The binder covers a patch of 3-deoxy-D-manno-octulosonate 8-phosphate phosphatase, a bacterial enzyme, made up of an exposed strand, the loop leading into it, and neighbouring helices rich in positive charge.

Target sequence: MTIKLFLTDVDGVLTDAGMYYTESGDEFKKFNTHDGMGIRLLMQRGVKTGFITSESTRIVERRAAKLKIDYLYQGTWKKLDAAREICAKENISLAETAYIGDDVNCLELLSHVGLAACPANALPKIMAIPNIIHLEKRGGEGAVREFAELIMERYLA

Starting design, a minibinder of 67 residues: QSFEEVFAGEDELDSVVIEMRRADADEDADGDAGLYAFLVDAATGRVEEQSGPLDPDIEAVIRRIVQ

The two are predicted to dock like this:
Amino acid sequence: MTIKLFLTDVDGVLTDAGMYYTESGDEFKKFNTHDGMGIRLLMQRGVKTGFITSESTRIVERRAAKLKIDYLYQGTWKKLDAAREICAKENISLAETAYIGDDVNCLELLSHVGLAACPANALPKIMAIPNIIHLEKRGGEGAVREFAELIMERYLA
Amino acid sequence: QSFEEVFAGEDELDSVVIEMRRADADEDADGDAGLYAFLVDAATGRVEEQSGPLDPDIEAVIRRIVQ
């Protein structure tokens, strides 16, 4: 199996899902630099990349732009539909797609991709998905980097 | 600057990227107005790179995030 598309959720996967604000209401998200480099290394190997998230923020938009992510889908609970649209555009199958997610809104897509993983903080229902890879790292603490390294080691031609 | 040069130090510095949106940022504004980023050493909490002002309120939240 050769992975050609890498998809990731954002909150609880790229972040710790923390809600951080100043008293005046400035909003913060913490991203792990190792995850950014992991994504960049996949891109250098020709893997297409995407963020798919149920929330919509300019913070995530900016992060995707800085990493030069190929696809950004925000504000959607229909993550499998989004993944199918990307696959159609790239002429890539779901069997050639890797996806990492932690929560119930990821369950449908995790169940249809060729390579599924969850971070250590994933819900028990997500961890129970047949053949899902249980990563050792938590979201925001390098889980995406861990999955990227596994893909580069075992799932590229 | 190449993409690799921007991220070359991220693995070796044990750093995090904190993305911030100002409370008064216009949701419809073009570009990065009101959006800032900070490269922070996870071990010390020291801000190593910044694209915007580092007011005491912002610095206090950053310290809390990296504790």

The binder's first strand pairs with target residues E27 to F31 through backbone hydrogen bonds. On one side, its second helix helps cover target F28. On the other, a long loop and its second strand meet target R58 and R62.

All structures here are computed, and each effect on binding is judged from a modelled interface rather than measured. Mutations are always in the binder, and each variant is built on and compared with the template, the best design so far.

E4, in the binder's first helix, has no lasting contact with the target. What does E4K do to the interaction?

Prediction: Nothing notable; the interaction holds. The lysine finds no steady partner either, which may be why reversing the charge matters so little. The template keeps E4.

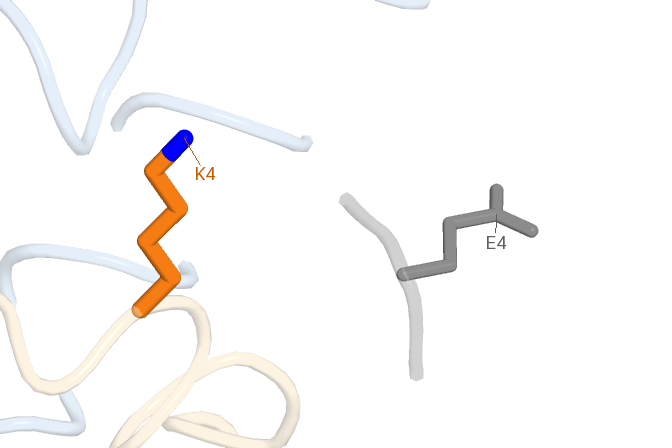
E4K, with the old binder laid onto the new pose, the old side chain in gray and the new in orange; target residues, blue in close-ups, are too distant to be drawn. The close-ups each come from a single predicted structure, whose polar contacts are dashed; the description keeps to bonds found in a majority of the models.

Binder loop residue E27 grazes target R58. L35, in the second strand, rests against target R58 and R62 and has a backbone hydrogen bond to the latter, while V61, in the second helix, touches target T22 and F28. What happens to binding with E27D, L35I and V61G together?

Prediction: It likely goes down, and the template stays. The variant has no reliable placement from which to read contacts. Glycine removes a packing side chain and tends to destabilize helices, so V61G is a plausible cause, but its effect cannot be separated from the others.

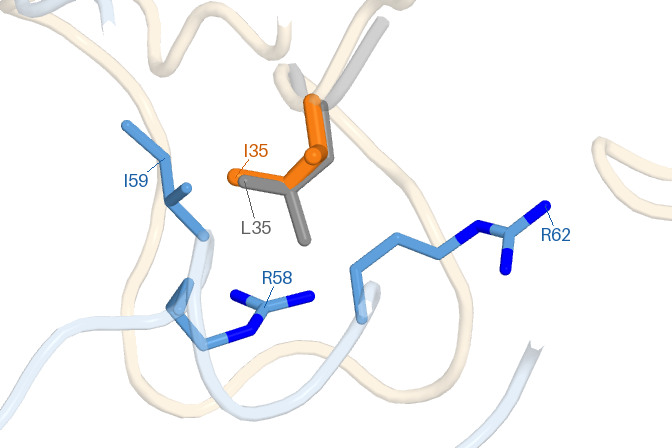
L35I, shown with target R58, I59 and R62.

R22, just past the binder's first strand, forms a salt bridge with target D26. Does R22Y make this a weaker binder?

Prediction: Yes, a weaker binder. Tyrosine lies against target D26 but cannot pair with its charge, and binder M20 loses its contact with that aspartate. The missing salt bridge probably accounts for the drop, and R22 stays.

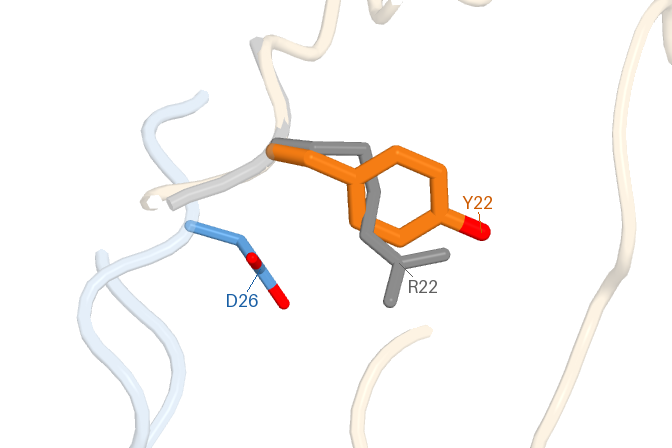
R22Y beside target D26.

G31, in the binder's long loop, makes a backbone hydrogen bond to target R58. How should G31P rank against the template?

Prediction: Level with it. Proline only brushes target R58, and binder D26 also loses its hydrogen bond to that arginine. Binder E27, however, now packs against it and forms a salt bridge, which may offset the losses. The mutation is not carried forward.

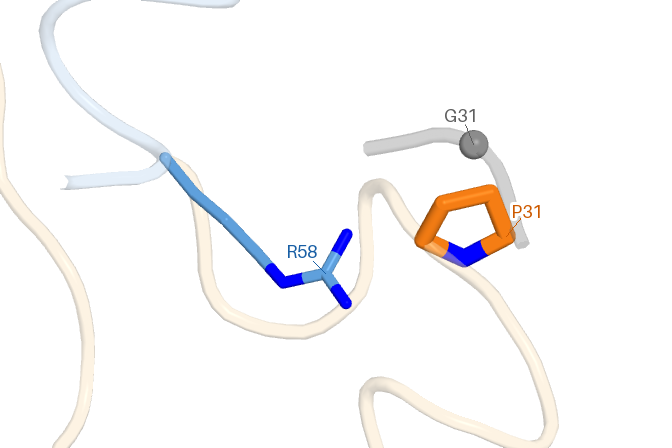
G31P beside target R58.

M20, in the first strand, touches target D26 and F28. Neither L13, in a binder loop, nor E49, in the third strand, has a steady target partner. What do L13E, M20V and E49A together do to the interaction?

Prediction: They tighten it, and this variant becomes the template. E13 rests against target H34 and makes a backbone hydrogen bond to it, while V20 keeps the contact with target F28. Binder R21 gains packing against target E27, although binder D11 leaves target M37 and binder E19 leaves target I59. The new loop contact or valine's preference for strands could be helping, but no mutation can take the credit alone.

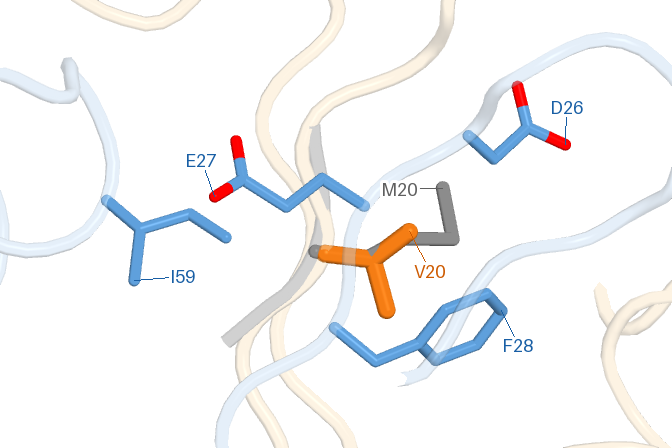
M20V, shown with target D26, E27, F28 and I59.

In the first strand, I18 lies against target F28 and K30, and E19 pairs its backbone with target K29 while touching target F31 and R63. E48, in the third strand, makes no consistent contact. What happens to binding with I18V, E19L and E48L?

Prediction: It likely falls sharply, and the variant is set aside. No convincing bound arrangement emerges. The mutations in the pairing strand are the natural suspects, though this variant cannot tell them apart.

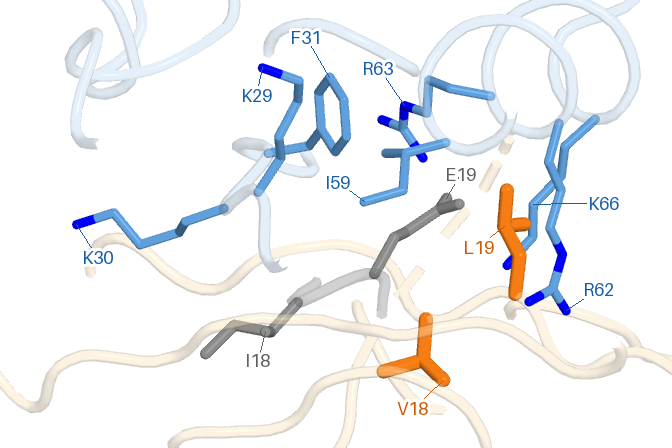
E19L and I18V, laid onto the earlier design's pose, with target residues including K29, K30, F31, I59 and R63.

Binder V20 touches target F28, and binder L35 leans on target R58 and R62. R21, ending the first strand, holds target E27 by backbone pairing, packing and a salt bridge, and also touches target I59. Do V20A, R21I and L35K make a weaker binder?

Prediction: Yes, a far weaker one, so the template is unchanged. The new contacts are uncertain. Alanine offers less packing surface, isoleucine cannot form a salt bridge, and lysine would bring positive charge toward arginines, so any of them could contribute.

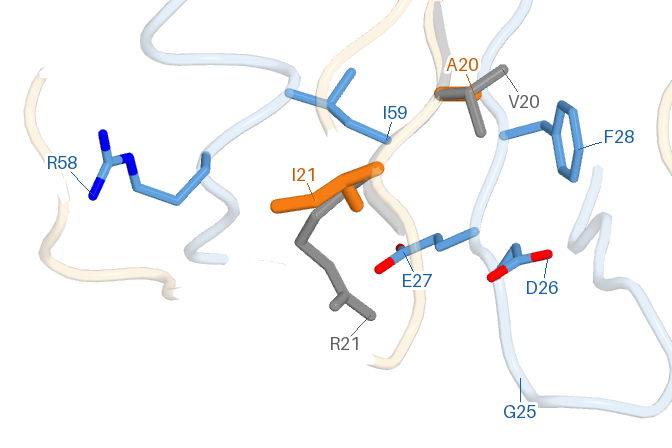
R21I and V20A, shown with target G25 to F28, R58 and I59.

In the template, V20 meets target F28, R22 pairs with the charge of target D26, and D57, in the second helix, touches target T22. Where should a variant with V20I, R22A and D57N rank?

Prediction: Far below the template, which is retained. The binder cannot be placed with confidence. Losing the R22 salt bridge would fit the result for R22Y, but the other mutations may share the blame.

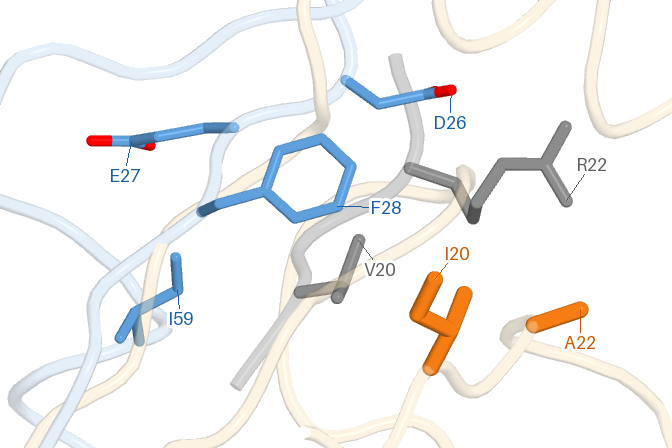
V20I and R22A, laid onto the earlier design's pose, with target D26, E27, F28 and I59.

Binder E19 pairs with the backbone of target K29 and sits against target F31 and R63. What does E19L, on its own, do to the interaction?

Prediction: It tightens the interaction, and E19L joins the template. Leucine keeps those contacts and adds target I59, suggesting that a nonpolar side chain suits the patch formed by target F31 and I59. Elsewhere, binder E4 and E10 gain salt bridges with target R62 and K66 respectively, and binder I65 gains a backbone hydrogen bond to target K30. A useful mutation can thus be hidden in a combination that fares badly.

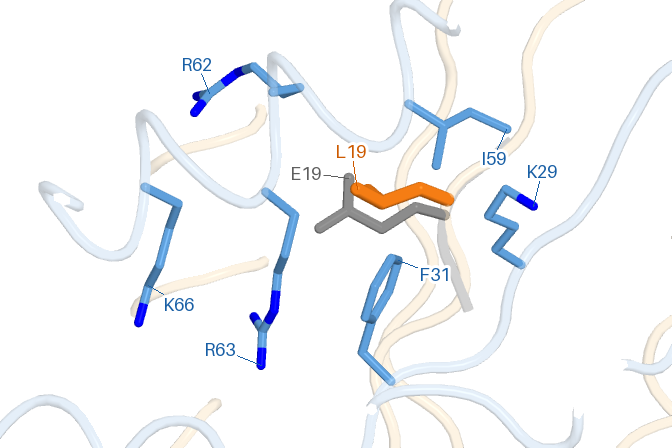
E19L among target K29, F31, I59, R62, R63 and K66.

E48, in the binder's third strand, still has no regular partner on the target. What happens to binding with E48L alone?

Prediction: It likely stays put. Leucine makes no steady contact either, and E48 is kept. With E19L favorable and E48L neutral, suspicion for their earlier combination falls on I18V, although mutations need not add up independently.

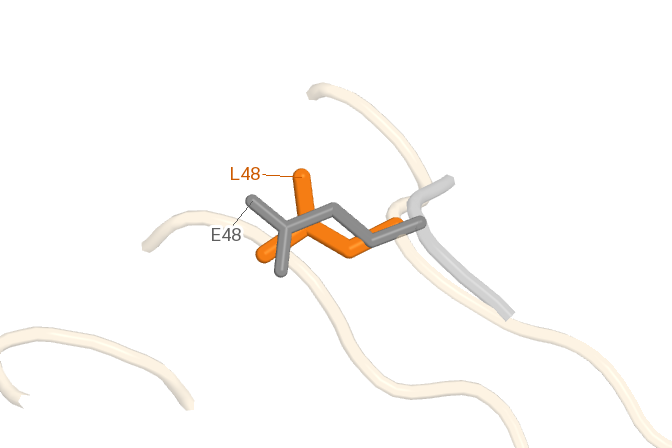
E48L, with no target residue near enough to draw.

A43 sits in a binder loop that it does not use to hold the target. Does A43R make this a weaker binder?

Prediction: Not weaker, just equivalent. Even the long arginine side chain finds no lasting partner, which probably explains the indifference. The template keeps alanine.

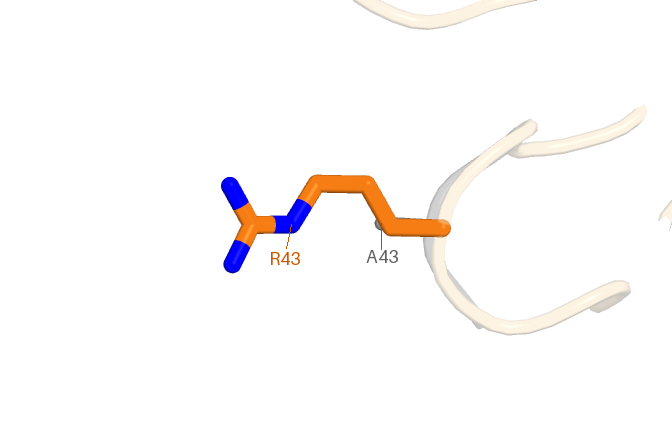
A43R, with no target residue close enough to appear.

V66, near the end of the binder's second helix, only skims target K30. How should V66E rank against the template?

Prediction: Far below it, and V66 stays. There is no dependable pose, and so light a contact does not explain so large a loss. Valine may help hold the helix against the rest of the binder, a job poorly suited to a charged side chain.

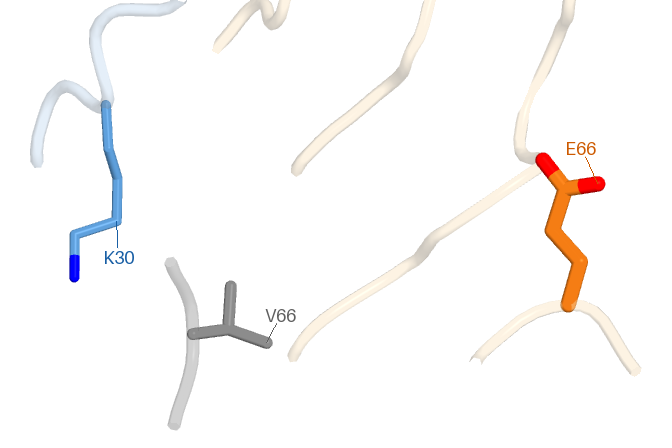
V66E, laid onto the earlier design's pose, near target K30.

V17, in the first strand, pairs its backbone with target F31. What does V17K do to the interaction?

Prediction: It loosens it, so the mutation is dropped. Lysine preserves the pairing and touches target T33, but comes close to the positive charge of target K66. Binder F7 gains contact with target R63 as binder L19 loses it, and binder E10 leaves target T33. Charge repulsion is a likely cause, perhaps along with this shifted packing.

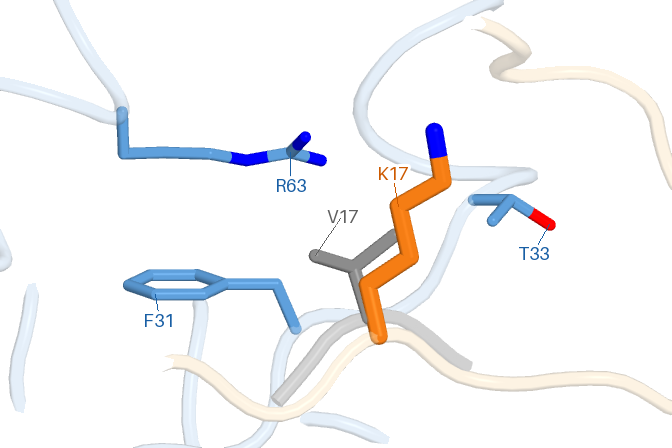
V17K, shown with target F31, T33 and R63.

Consider the same valine, with its backbone bond to target F31. What happens to binding in the V17S variant?

Prediction: It likely stays where it is, and so does the template. Serine keeps the pairing, binder D14 gains a hydrogen bond to target H34, and binder L19 reaches target R62. Since a small polar residue is tolerated, lysine's trouble probably comes from its charge or length rather than the absence of valine.

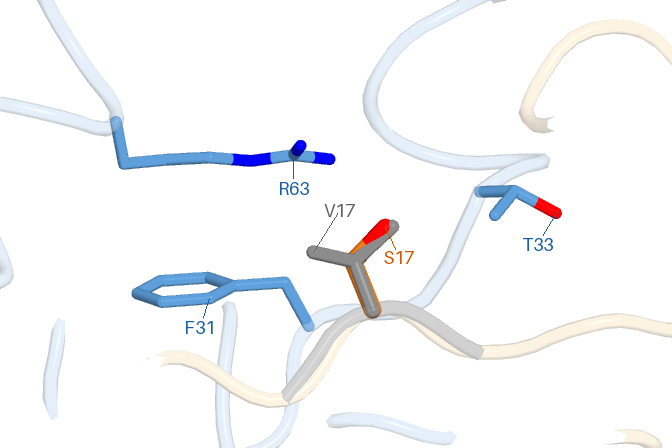
V17S, shown with target F31, T33 and R63.

D32, in the binder's long loop, lies against target R62 and forms a salt bridge with it. Does D32K make this a weaker binder?

Prediction: Yes, much weaker, and D32 is retained. Lysine loses the hold on target R62 and merely grazes target R58. Binder L35 gains contact with target I59, but binder A29 loses its hydrogen bond to target R58, and binder R21 and A23 lose packing against target E27 and D26 respectively. A positive charge facing these arginines probably unsettles the loop well beyond the mutated position.

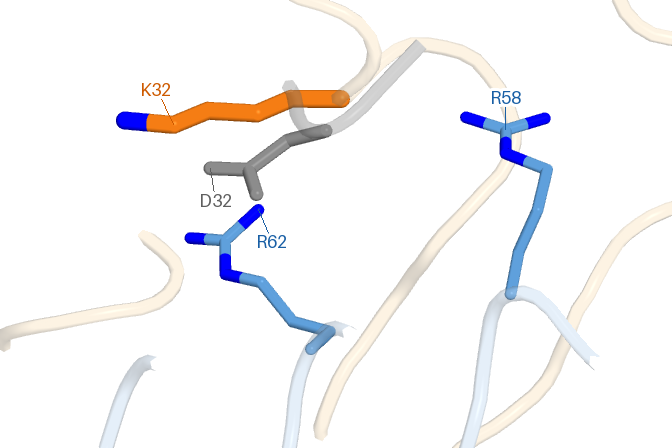
D32K, shown with target R58 and R62.

In the first strand, S15 makes a backbone hydrogen bond to target T33, and I18 rests on target F28 and K30. Binder A43 has no steady contact. Before combining changes at these positions, how should I18K alone rank against the template?

Prediction: Far below it, so I18 remains. No trustworthy pose is found. Lysine would replace a branched nonpolar side chain with a charge beside target K30, plausibly spoiling both packing and electrostatics.

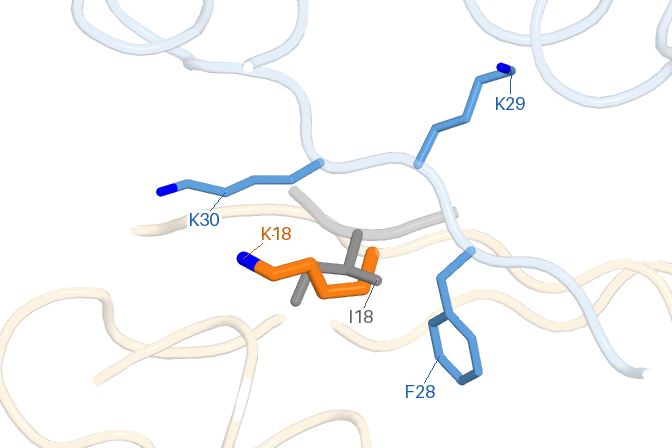
I18K, shown with target F28, K29 and K30.

With binder S15 bonded to target T33, binder I18 against target F28 and K30, and binder A43 unengaged, what do S15A, I18V and A43R together do to the interaction?

Prediction: They loosen it greatly, leaving the pose unresolved, and none is kept. A43R is neutral alone, and alanine can still make backbone hydrogen bonds. I18V appears in both this and an earlier heavy loss, suggesting that even a slightly shorter side chain is costly here, though it is not tested alone.

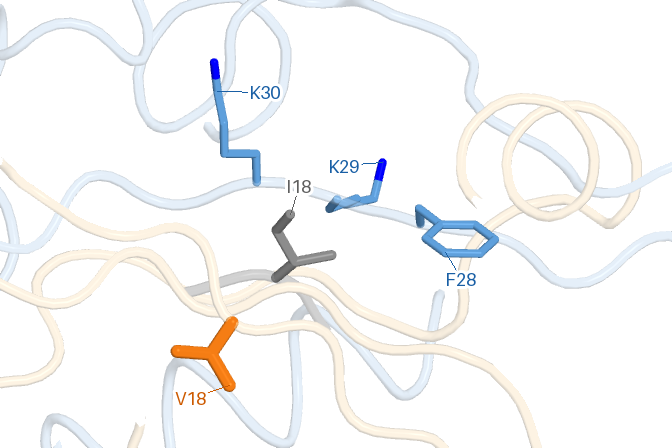
I18V, laid onto the earlier design's pose, with target F28, K29 and K30.

In the present template, loop residue E13 makes only glancing contact with target H34. What happens to binding when E13L restores the original leucine?

Prediction: It likely holds steady, and E13 stays. Leucine brushes target T33, while binder D14 picks up a hydrogen bond to target H34. Glutamate therefore seems dispensable in this setting, even though it arrives as part of a favorable combination.

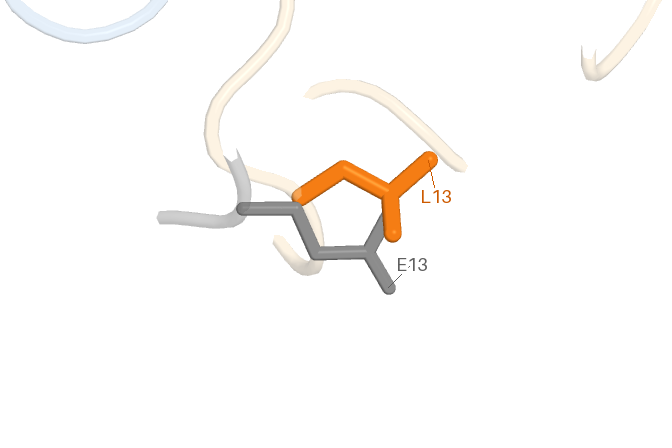
E13L, with no target residue near enough to show.

The best design overall carries L13E, E19L, M20V and E49A. It is predicted to bind far better than the starting design, and its interface is modelled with confidence.

Final sequence: QSFEEVFAGEDEEDSVVILVRRADADEDADGDAGLYAFLVDAATGRVEAQSGPLDPDIEAVIRRIVQ

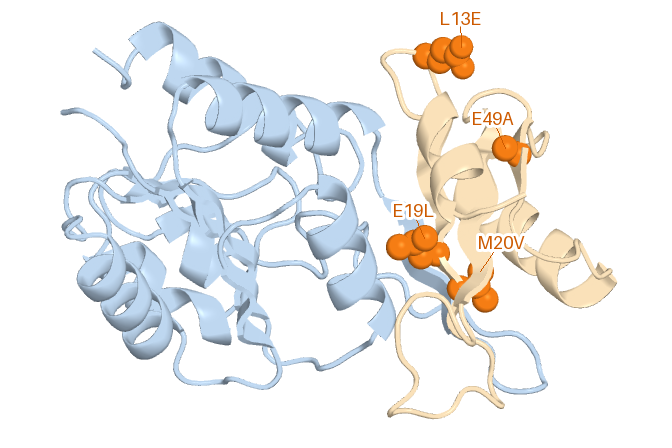
The whole final complex, with the target in pale blue, the binder in pale orange, and side chains that differ from the start as orange spheres.

Against this target, the predictions favor a binder strand whose positions 17, 19 and 21 pair with the backbones of target F31, K29 and E27. Nonpolar side chains flank that pairing. Leucine is preferred to glutamate at binder position 19, against target F31 and I59, while binder I18, V20, I58, V61 and I65 gather around target F28. Position 18 appears to need its isoleucine, whereas position 17 accepts valine or serine.

Around this core, the predictions favor complementary charges. Binder D32 faces target R62, binder E4 and E10 meet the same basic helix, and the long loop offers backbone hydrogen bonds to target R58. Arginine suits binder position 21, opposite target E27. It is also preferred to tyrosine at position 22, although its salt bridge to target D26 is not among the final contacts.

The changes to avoid are lysine at binder positions 17, 18 and 32, glutamate at 66, and probably any trimming of I18 or V61. Binder positions 13, 31, 43 and 48 tolerate the single mutations tried, but with no predicted gain.